# A nanobody against a Pedobacter DUF6265 protein

The nanobody covers a stretch of β-strands and bordering loops on a DUF6265 family protein from Pedobacter. This surface mixes aromatic and aliphatic side chains with acidic and basic ones. Every structure and binding outcome here comes from computation rather than experiment.

Target: MKMKGNLFVVCKLFMMVSSQLAYSQSKVEKEFEKLEWLVGKWERTNSKPGQSGYEEWAKVTPTKITGKGVTLKGKEIVFLEELEINIQGDEIFYNVKISGEPEPVSFKFTSISNKDFVCENAAHDFPKKITYQKKGKNVTAIVSGNGQVLLYEFSPSTRRTN

Starting nanobody: QVQLQESGGGLVQAGGSLRLSCAASGIIIRLNNMAWYRQTPGKQRERIAIINFDIPDSYVDSVKGRFTISRDDAKNTMYLQMNSLIPEDTAVYYCNLGPGGRAAGRQFWGRGTQVTVSS

The predicted pose of the binder on its target:
């Protein structure tokens, strides 16, 4: 950004500065953008009878997506899990907040695409791996380790329109 | 102090039935996943059935249709009904309790109960 001239250049400079900032994104920030498909509300389709559930994910910064996993009986929330996907250095992490613990349990991304990701923590007892896969409009979250699997199935929620 | 106490193991003839129990103290089972594992000497522990907090129960293929996991929240106890037993079901059976969802957390184990199926 090295323009001379002043008033007309200020308007063009703002547009060029915005382009330069977008162009200067780090490699890991570009990988993080692949997670845009996750943003939104996802209704669980395989809840136990008498229960319902959802996940809700929101992008809060270019480097942070927050989430929650919720289980309900009727209108009562009976389980809440706070989640965060963020950039730490050159890596992406899936973080699970544990009630009463000062630090989350973190799973490092080991693969990422525009429709799926895998994150892992081999030191953890269970799970050791969390996988999200988007197939069509539906999402499966796979919680696994030591040859064992838990499957969470989701469909997109009806979005609120304003 | 979380404790898991298994009971109901023993010796049974092939084709017979057993019911295992796992009584929990120091934690409420309703808010957790609970599972039955089994182990034969020299092999890794295998999860054979899980009763989940929030999604359907599941079983490994080798026990589907013969074993039923259940729980009684009022008694804070999990059960495994084992029918049509075969000698290959001989193992130590362990009760396991862990958090549901993505919840990475502590798991707890019982001491195990021996099941022996004679031909």
């Amino acid at each position: 950004m090295k323009m001379k001239g002043n008033l007309f250049v200020v308007c063009k400079l703002f547009m060029m500065v915005s382009s330069q900032l977008a162009y200067s994104q780090s490699k890991v920030e570009k990988e993080f953008e692949k997670l845009e498909w996750l943003v939104g509300k996802w209704e669980r389709t395989n809840s136990k009878p008498g229960q319902s559930g959802y996940e809700e994910w929101a992008k809060v910064t270019p480097t942070k997506i927050t989430g929650k996993g919720v289980t309900l009986k009727g209108k009562e929330i009976v389980f809440l899990e706070e989640l965060e996907i963020n950039i730490q250095g050159d890596e992406i992490f899936y973080n699970v907040k544990i009630s009463g613990e000062p630090e989350p349990v973190s799973f490092k991304f080991t693969s990422i695409s525009n429709k799926d990701f895998v994150c892992e923590n081999a030191a953890h007892d269970f799970p050791k791996k969390i996988t999200y896969q988007k197939k069509g409009k539906n999402v499966t979250a796979i919680v696994s380790g030591n040859g064992q699997v838990l499957l969470y199935e989701f469909s997109p929620s009806t979005r609120r329109t304003n | 102090q979380v404790q898991l106490q298994e009971s109901g193991g023993g010796l049974v003839q092939a084709g017979g039935s057993l019911r295992l129990s796992c009584a929990a103290s120091g934690i409420i089972i309703r808010l957790n996943n609970m599972a039955w594992y089994r182990q034969t000497p020299g092999k890794q522990r295998e999860r054979i059935a899980i009763i989940n907090f929030d999604i359907p129960d599941s079983y490994v293929d080798s026990v589907k249709g013969r074993f039923t996991i259940s729980r009684d929240d009022a008694k804070n106890t999990m059960y495994l009904q084992m029918n049509s037993l075969i000698p290959e079901d001989t193992a130590v059976y362990y009760c396991n309790l862990g958090p549901g969802g993505r919840a990475a957390g502590r798991q707890f184990w019982g001491r195990g109960t021996q099941v022996t199926v004679s031909s």

Numbering is sequential along each chain, not by an antibody scheme. Initially, the binder's CDR2 lies against target R44, K48, F79 and Y152, while CDR3 reaches target E55, E81 and F126. Each variant is built on the best design so far, the parent.

## 1. R106→K

R106→K, in CDR3, is predicted to enhance binding. Neither side chain touches the target steadily, so any benefit is probably indirect: nearby, binder R102 and A104 settle against target V96. This variant becomes the parent.

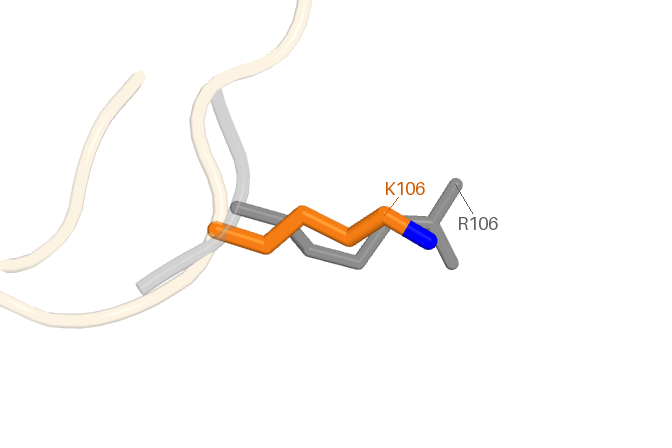
R106→K, with no target residue near enough to draw; close-ups show old side chains in gray, new ones in orange and target residues in blue. Here and below, any dashes link polar atoms that lie close in one sampled model; the description keeps to bonds found in a majority of the models.

## 2. N52→S/I55→L/R102→K/Q107→V

Following N52→S/I55→L/R102→K/Q107→V, the modeled complex is less stable. In CDR3, lysine forms salt bridges with target E55 and E81 but lacks arginine's hydrogen bonds to Y94 and Y132. In CDR2, the unedited D54 loses its salt bridge to target R44. No single edit can be blamed, and the parent stays.

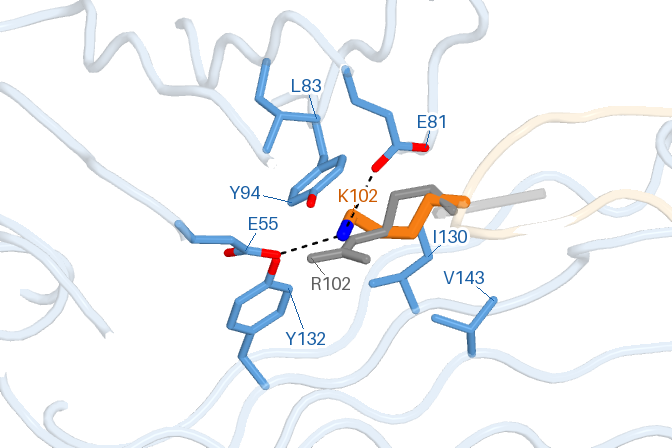
R102→K among target E55, E81, Y94 and Y132.

## 3. N33→H/G100→Y

Predicted binding by the N33→H/G100→Y variant trails the parent's. The larger rings turn glancing contacts into packing, H33 in CDR1 on target L150 and Y100 in CDR3 on F79. However, binder G101 loses its backbone hydrogen bond to target Y152, and neighboring contacts shift, perhaps to accommodate the bulk. Both edits are dropped.

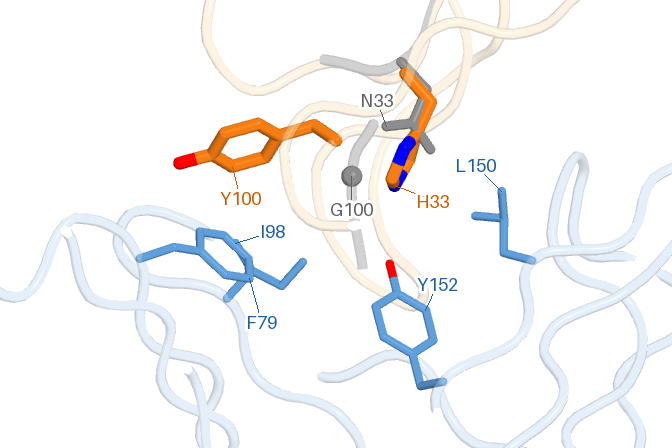
N33→H and G100→Y near target L150 and F79, with the old binder laid onto the new pose.

## 4. N33→T/R102→P

In the model, N33→T/R102→P severely impairs binding. Threonine rests on target L150, but proline gives up arginine's salt bridge to E55 and hydrogen bonds to Y94 and Y132. Lacking an amide hydrogen, it also loses the backbone bond to E81. These losses are the likelier cause, and the parent stands.

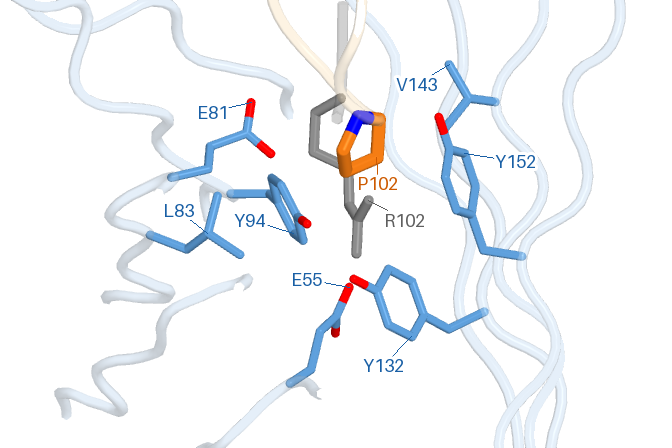
R102→P beside target E55, E81, Y94 and Y152.

## 5. G98→L

After G98→L in CDR3, the complex is predicted to be about equally stable. Leucine reaches target F126, which glycine did not, while binder A103 leaves that ring. One hydrophobic contact may simply replace another, and the edit is not kept.

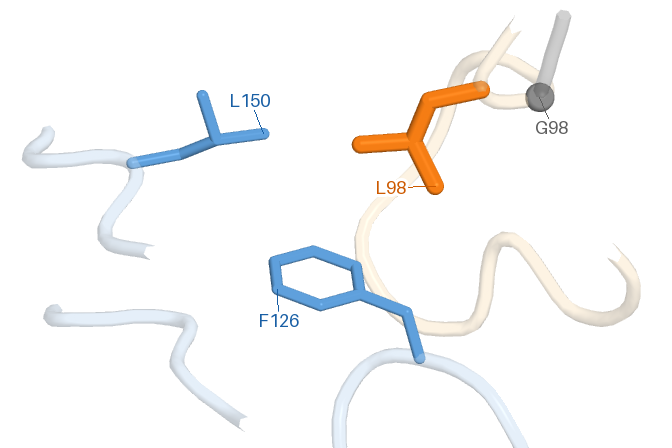
G98→L with target F126 and L150.

## 6. I55→L

Computed binding by the I55→L variant falls short of the parent's. This CDR2 residue stays on target Y152 and now also touches L150 and L151. Elsewhere, binder F53 leaves target T71, and R102 leaves V96. Moving the side-chain branch may unsettle the surrounding fit, so isoleucine stays.

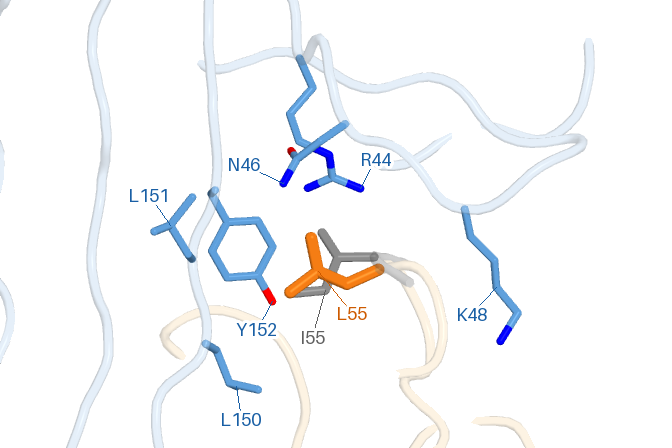
I55→L beside target L150, L151 and Y152.

## 7. R102→I/A104→G

R102→I/A104→G appears in the model to strengthen binding. Isoleucine gives up the salt bridge to target E55, keeps the backbone bond to E81, and nestles among Y94, I130, V143 and Y152. Glycine relinquishes alanine's contacts, while binder A103 takes over those with target V96 and H124. Burying a nonpolar side chain plausibly outweighs the lost charge pair, though the edits' contributions cannot be separated. This is the new parent.

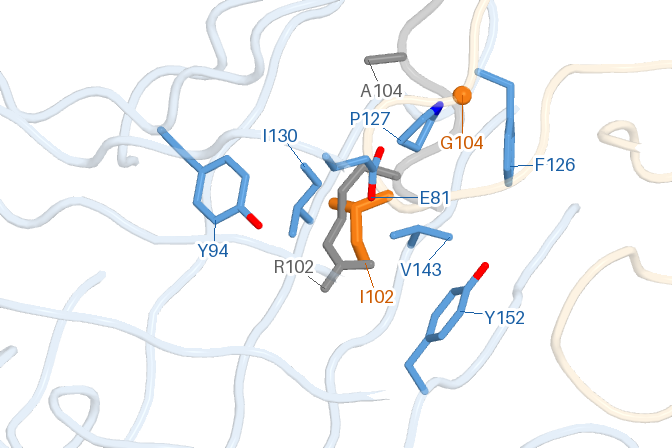
R102→I and A104→G with target Y94, F126, I130, V143 and Y152.

## 8. I55→Y/D57→W/I102→N/A103→Y

Following I55→Y/D57→W/I102→N/A103→Y, the predicted complex is far less stable. No reliable pose emerges, so the new contacts are unknown. The edits remove the charge that paired with target K48, put a polar amide at the pocket position, and add bulky rings to both loops. Any of these could hurt, and none is kept.

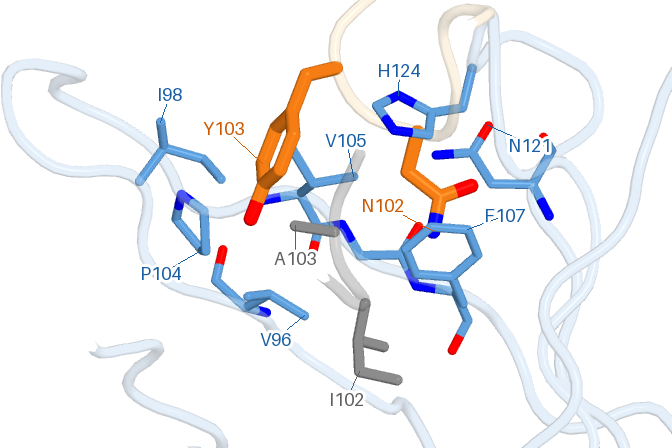
I102→N and A103→Y near target V96, F107 and H124, with the variant laid onto the parent's pose.

## 9. N52→D/F53→I/P56→W/G100→Y

Predicted binding by N52→D/F53→I/P56→W/G100→Y lags far behind the parent's. Binder I53 loses phenylalanine's packing on target T71 and F79, which Y100 now occupies, and W56 only grazes N46. Binder D52 gains a hydrogen bond to target Y152 as D54 loses its own. The newcomers seem to displace existing contacts, and the parent is retained.

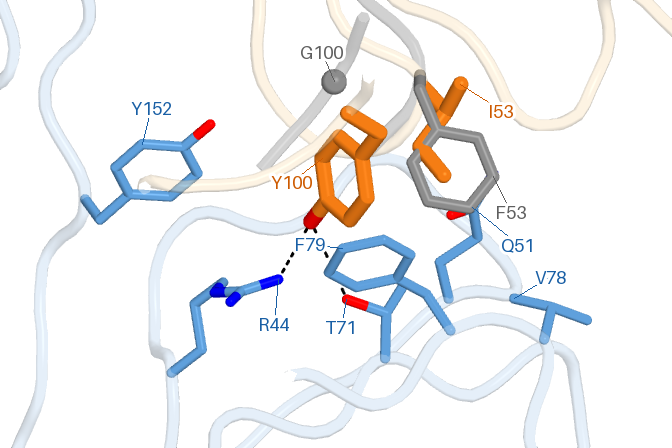
F53→I and G100→Y around target R44, T71 and F79.

## 10. I55→V/P56→E/I102→R/G104→A

Modeling I55→V/P56→E/I102→R/G104→A suggests much weaker binding. In CDR2, valine loses target L150, and E56 adds a backbone bond to N46. Arginine forms salt bridges with target E55 and E81 but abandons isoleucine's packing on I130, V143 and Y152. That fits a preference for nonpolar filling, although the other edits may contribute. The variant is discarded.

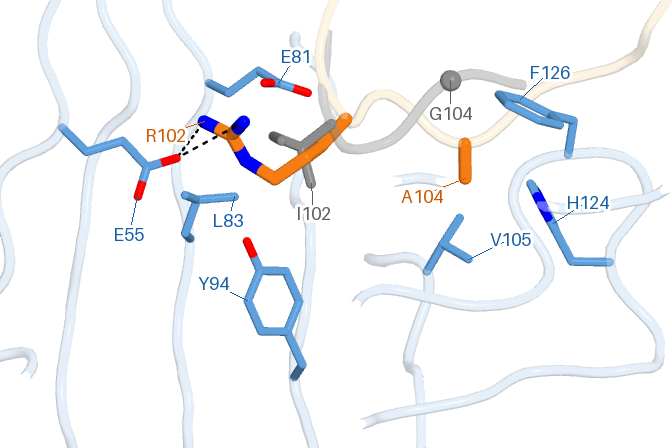
I102→R and G104→A with target E55, E81, Y94 and H124.

## 11. G98→L

With G98→L on the current parent, computed stability is essentially unchanged. Leucine again meets target F126, and binder Q107 gains hydrogen bonds to D125 and Q148. Framework R47, however, lets go of target Q148 and V149. The changes may cancel, and glycine stays.

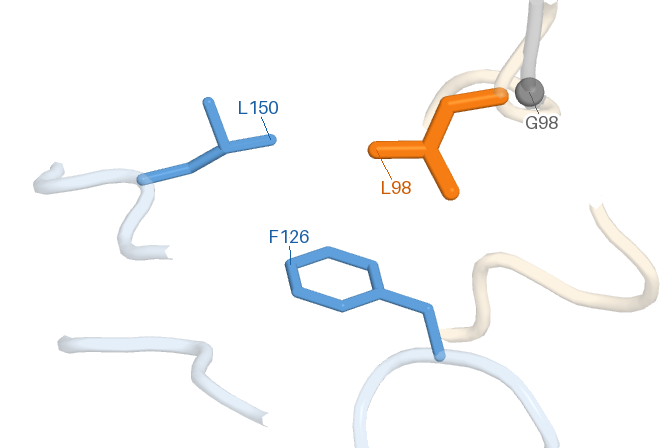
G98→L near target F126 and L150.

## 12. S58→E

Predicted binding by the S58→E variant resembles the parent's. The CDR2 serine has no steady contact, and glutamate merely brushes target V149 and L150, which offer no complementary charge. Binder R47 loses its hydrogen bond to the V149 backbone at little apparent cost. The parent is unchanged.

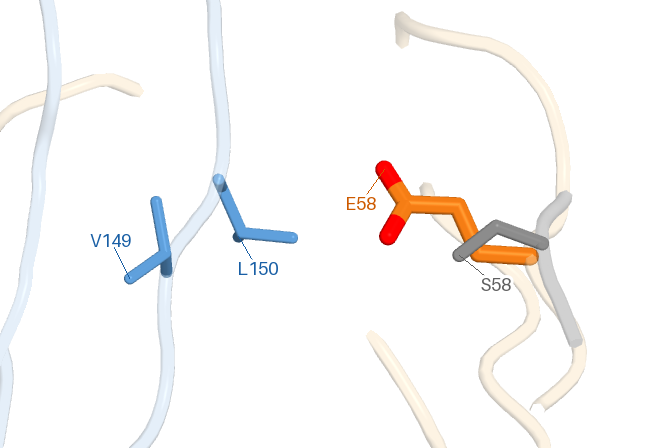
S58→E beside target V149 and L150.

## 13. M34→V/P56→I/G100→P/A103→G

M34→V/P56→I/G100→P/A103→G is modeled as improving binding. Replacing proline at 56 frees a backbone amide, and I56 hydrogen-bonds to the main chain of target N46. P100 packs on target F79 and may stiffen CDR3. G103 leaves target V96 but keeps its backbone bonds to E81 and H124, while V34 in CDR1 has no steady contact. The credit belongs to the set, which becomes the parent.

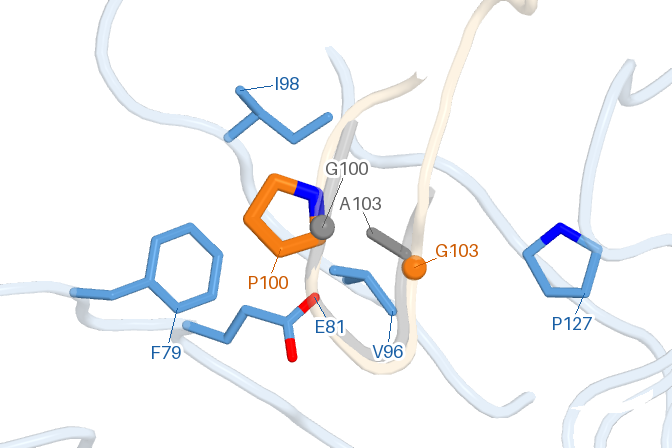
G100→P and A103→G with target F79, E81 and V96.

## 14. G101→R

Following G101→R in CDR3, the modeled complex loses stability. Arginine lies against target F79, E81 and I98 without forming a salt bridge, and glycine's backbone bond to Y152 disappears. Binder D54 also leaves Y152, pairing with target R44. A long side chain here seems to disturb both loops, so glycine is retained.

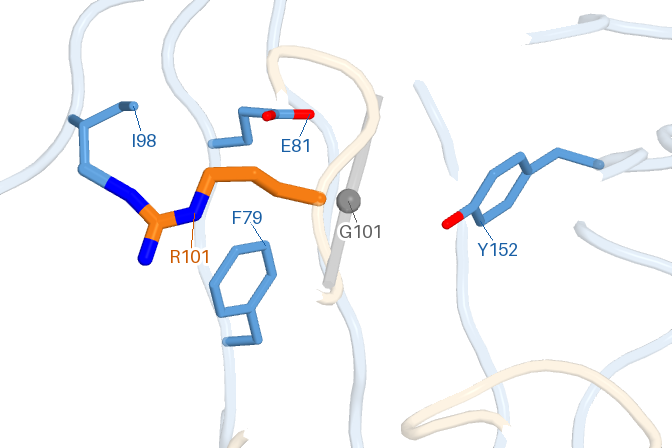
G101→R among target F79, E81, I98 and Y152.

## 15. F53→L

Computed binding by the F53→L variant is comparable to the parent's. Leucine loses target V78 but preserves the packing on F79 and the backbone bond to Q51, suggesting that this CDR2 position need not be aromatic. With no clear gain, phenylalanine stays.

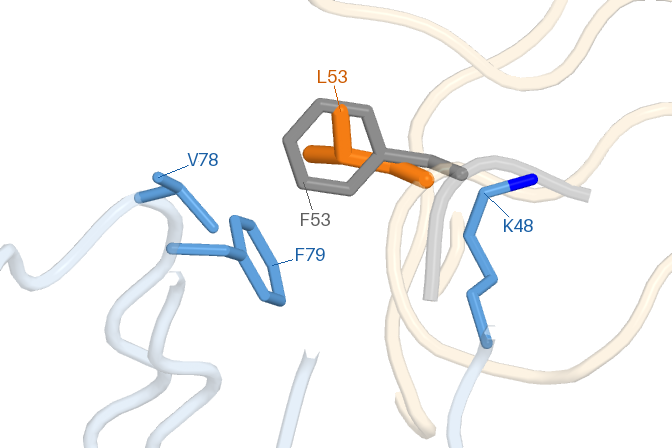
F53→L beside target K48, V78 and F79.

## 16. N52→W/F53→I/D54→S/I102→Y

N52→W/F53→I/D54→S/I102→Y is predicted to weaken binding greatly. Tryptophan reaches target L150, but I53 loses the backbone bond to Q51, and S54 lacks aspartate's bonds to K48 and Y152. Tyrosine touches more of the pocket and hydrogen-bonds to target E55 and Y132. Lost CDR2 anchoring, pocket crowding or both could explain the result, and the parent stays.

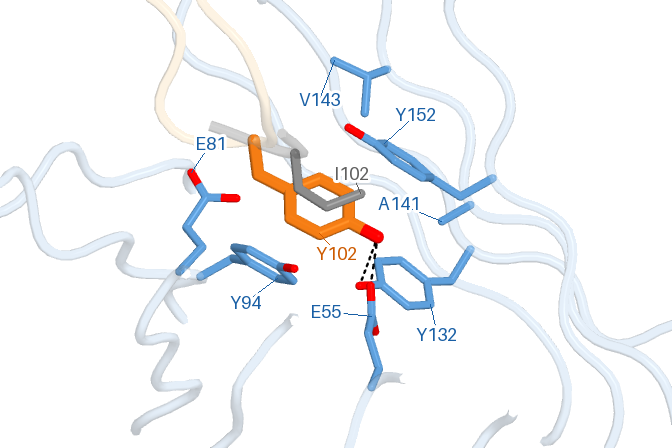
I102→Y among target E55, Y94, Y132, V143 and Y152.

## What this target wants

The best design is variant 13, carrying M34→V/P56→I/G100→P/R102→I/A103→G/A104→G/R106→K. Its modeled interface is confident, and its predicted binding far exceeds that of the starting nanobody.

Best design: QVQLQESGGGLVQAGGSLRLSCAASGIIIRLNNVAWYRQTPGKQRERIAIINFDIIDSYVDSVKGRFTISRDDAKNTMYLQMNSLIPEDTAVYYCNLGPPGIGGGKQFWGRGTQVTVSS

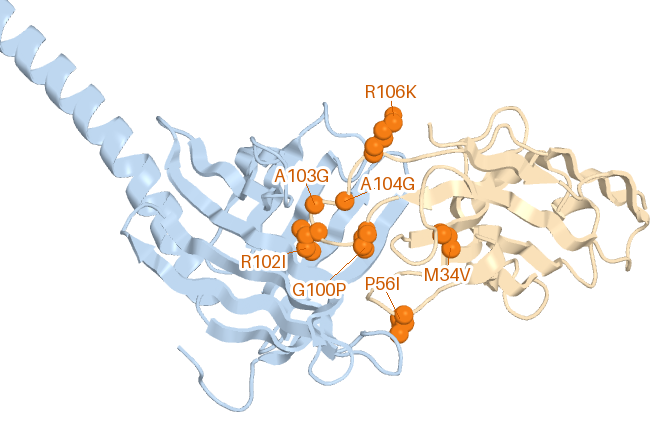
The whole final complex, with the target in pale blue, the binder in pale orange and side chains that differ from the start as orange spheres.

In CDR3, the predictions favor a medium-sized nonpolar residue at 102, against target Y94, I130, V143 and Y152, although this position was never edited alone. Around it they favor compact residues: proline at 100 on target F79, and glycines at 101 and 103 whose backbones bond to Y152, E81 and H124.

In CDR2, they favor phenylalanine or leucine at 53 on target F79, and isoleucine over leucine at 55 on Y152. The best design also keeps D54 hydrogen-bonded to target Y152, a free backbone amide at 56 for N46, and D57 paired with K48. Framework Y37 and R47 rest on target Q148.

The models argue against arginine at 101 and, less directly, tyrosine at 100 or proline at 102, while the edits tried at 58 and 98 offer little. Extra contacts are worth distrusting when they displace those the loops already make.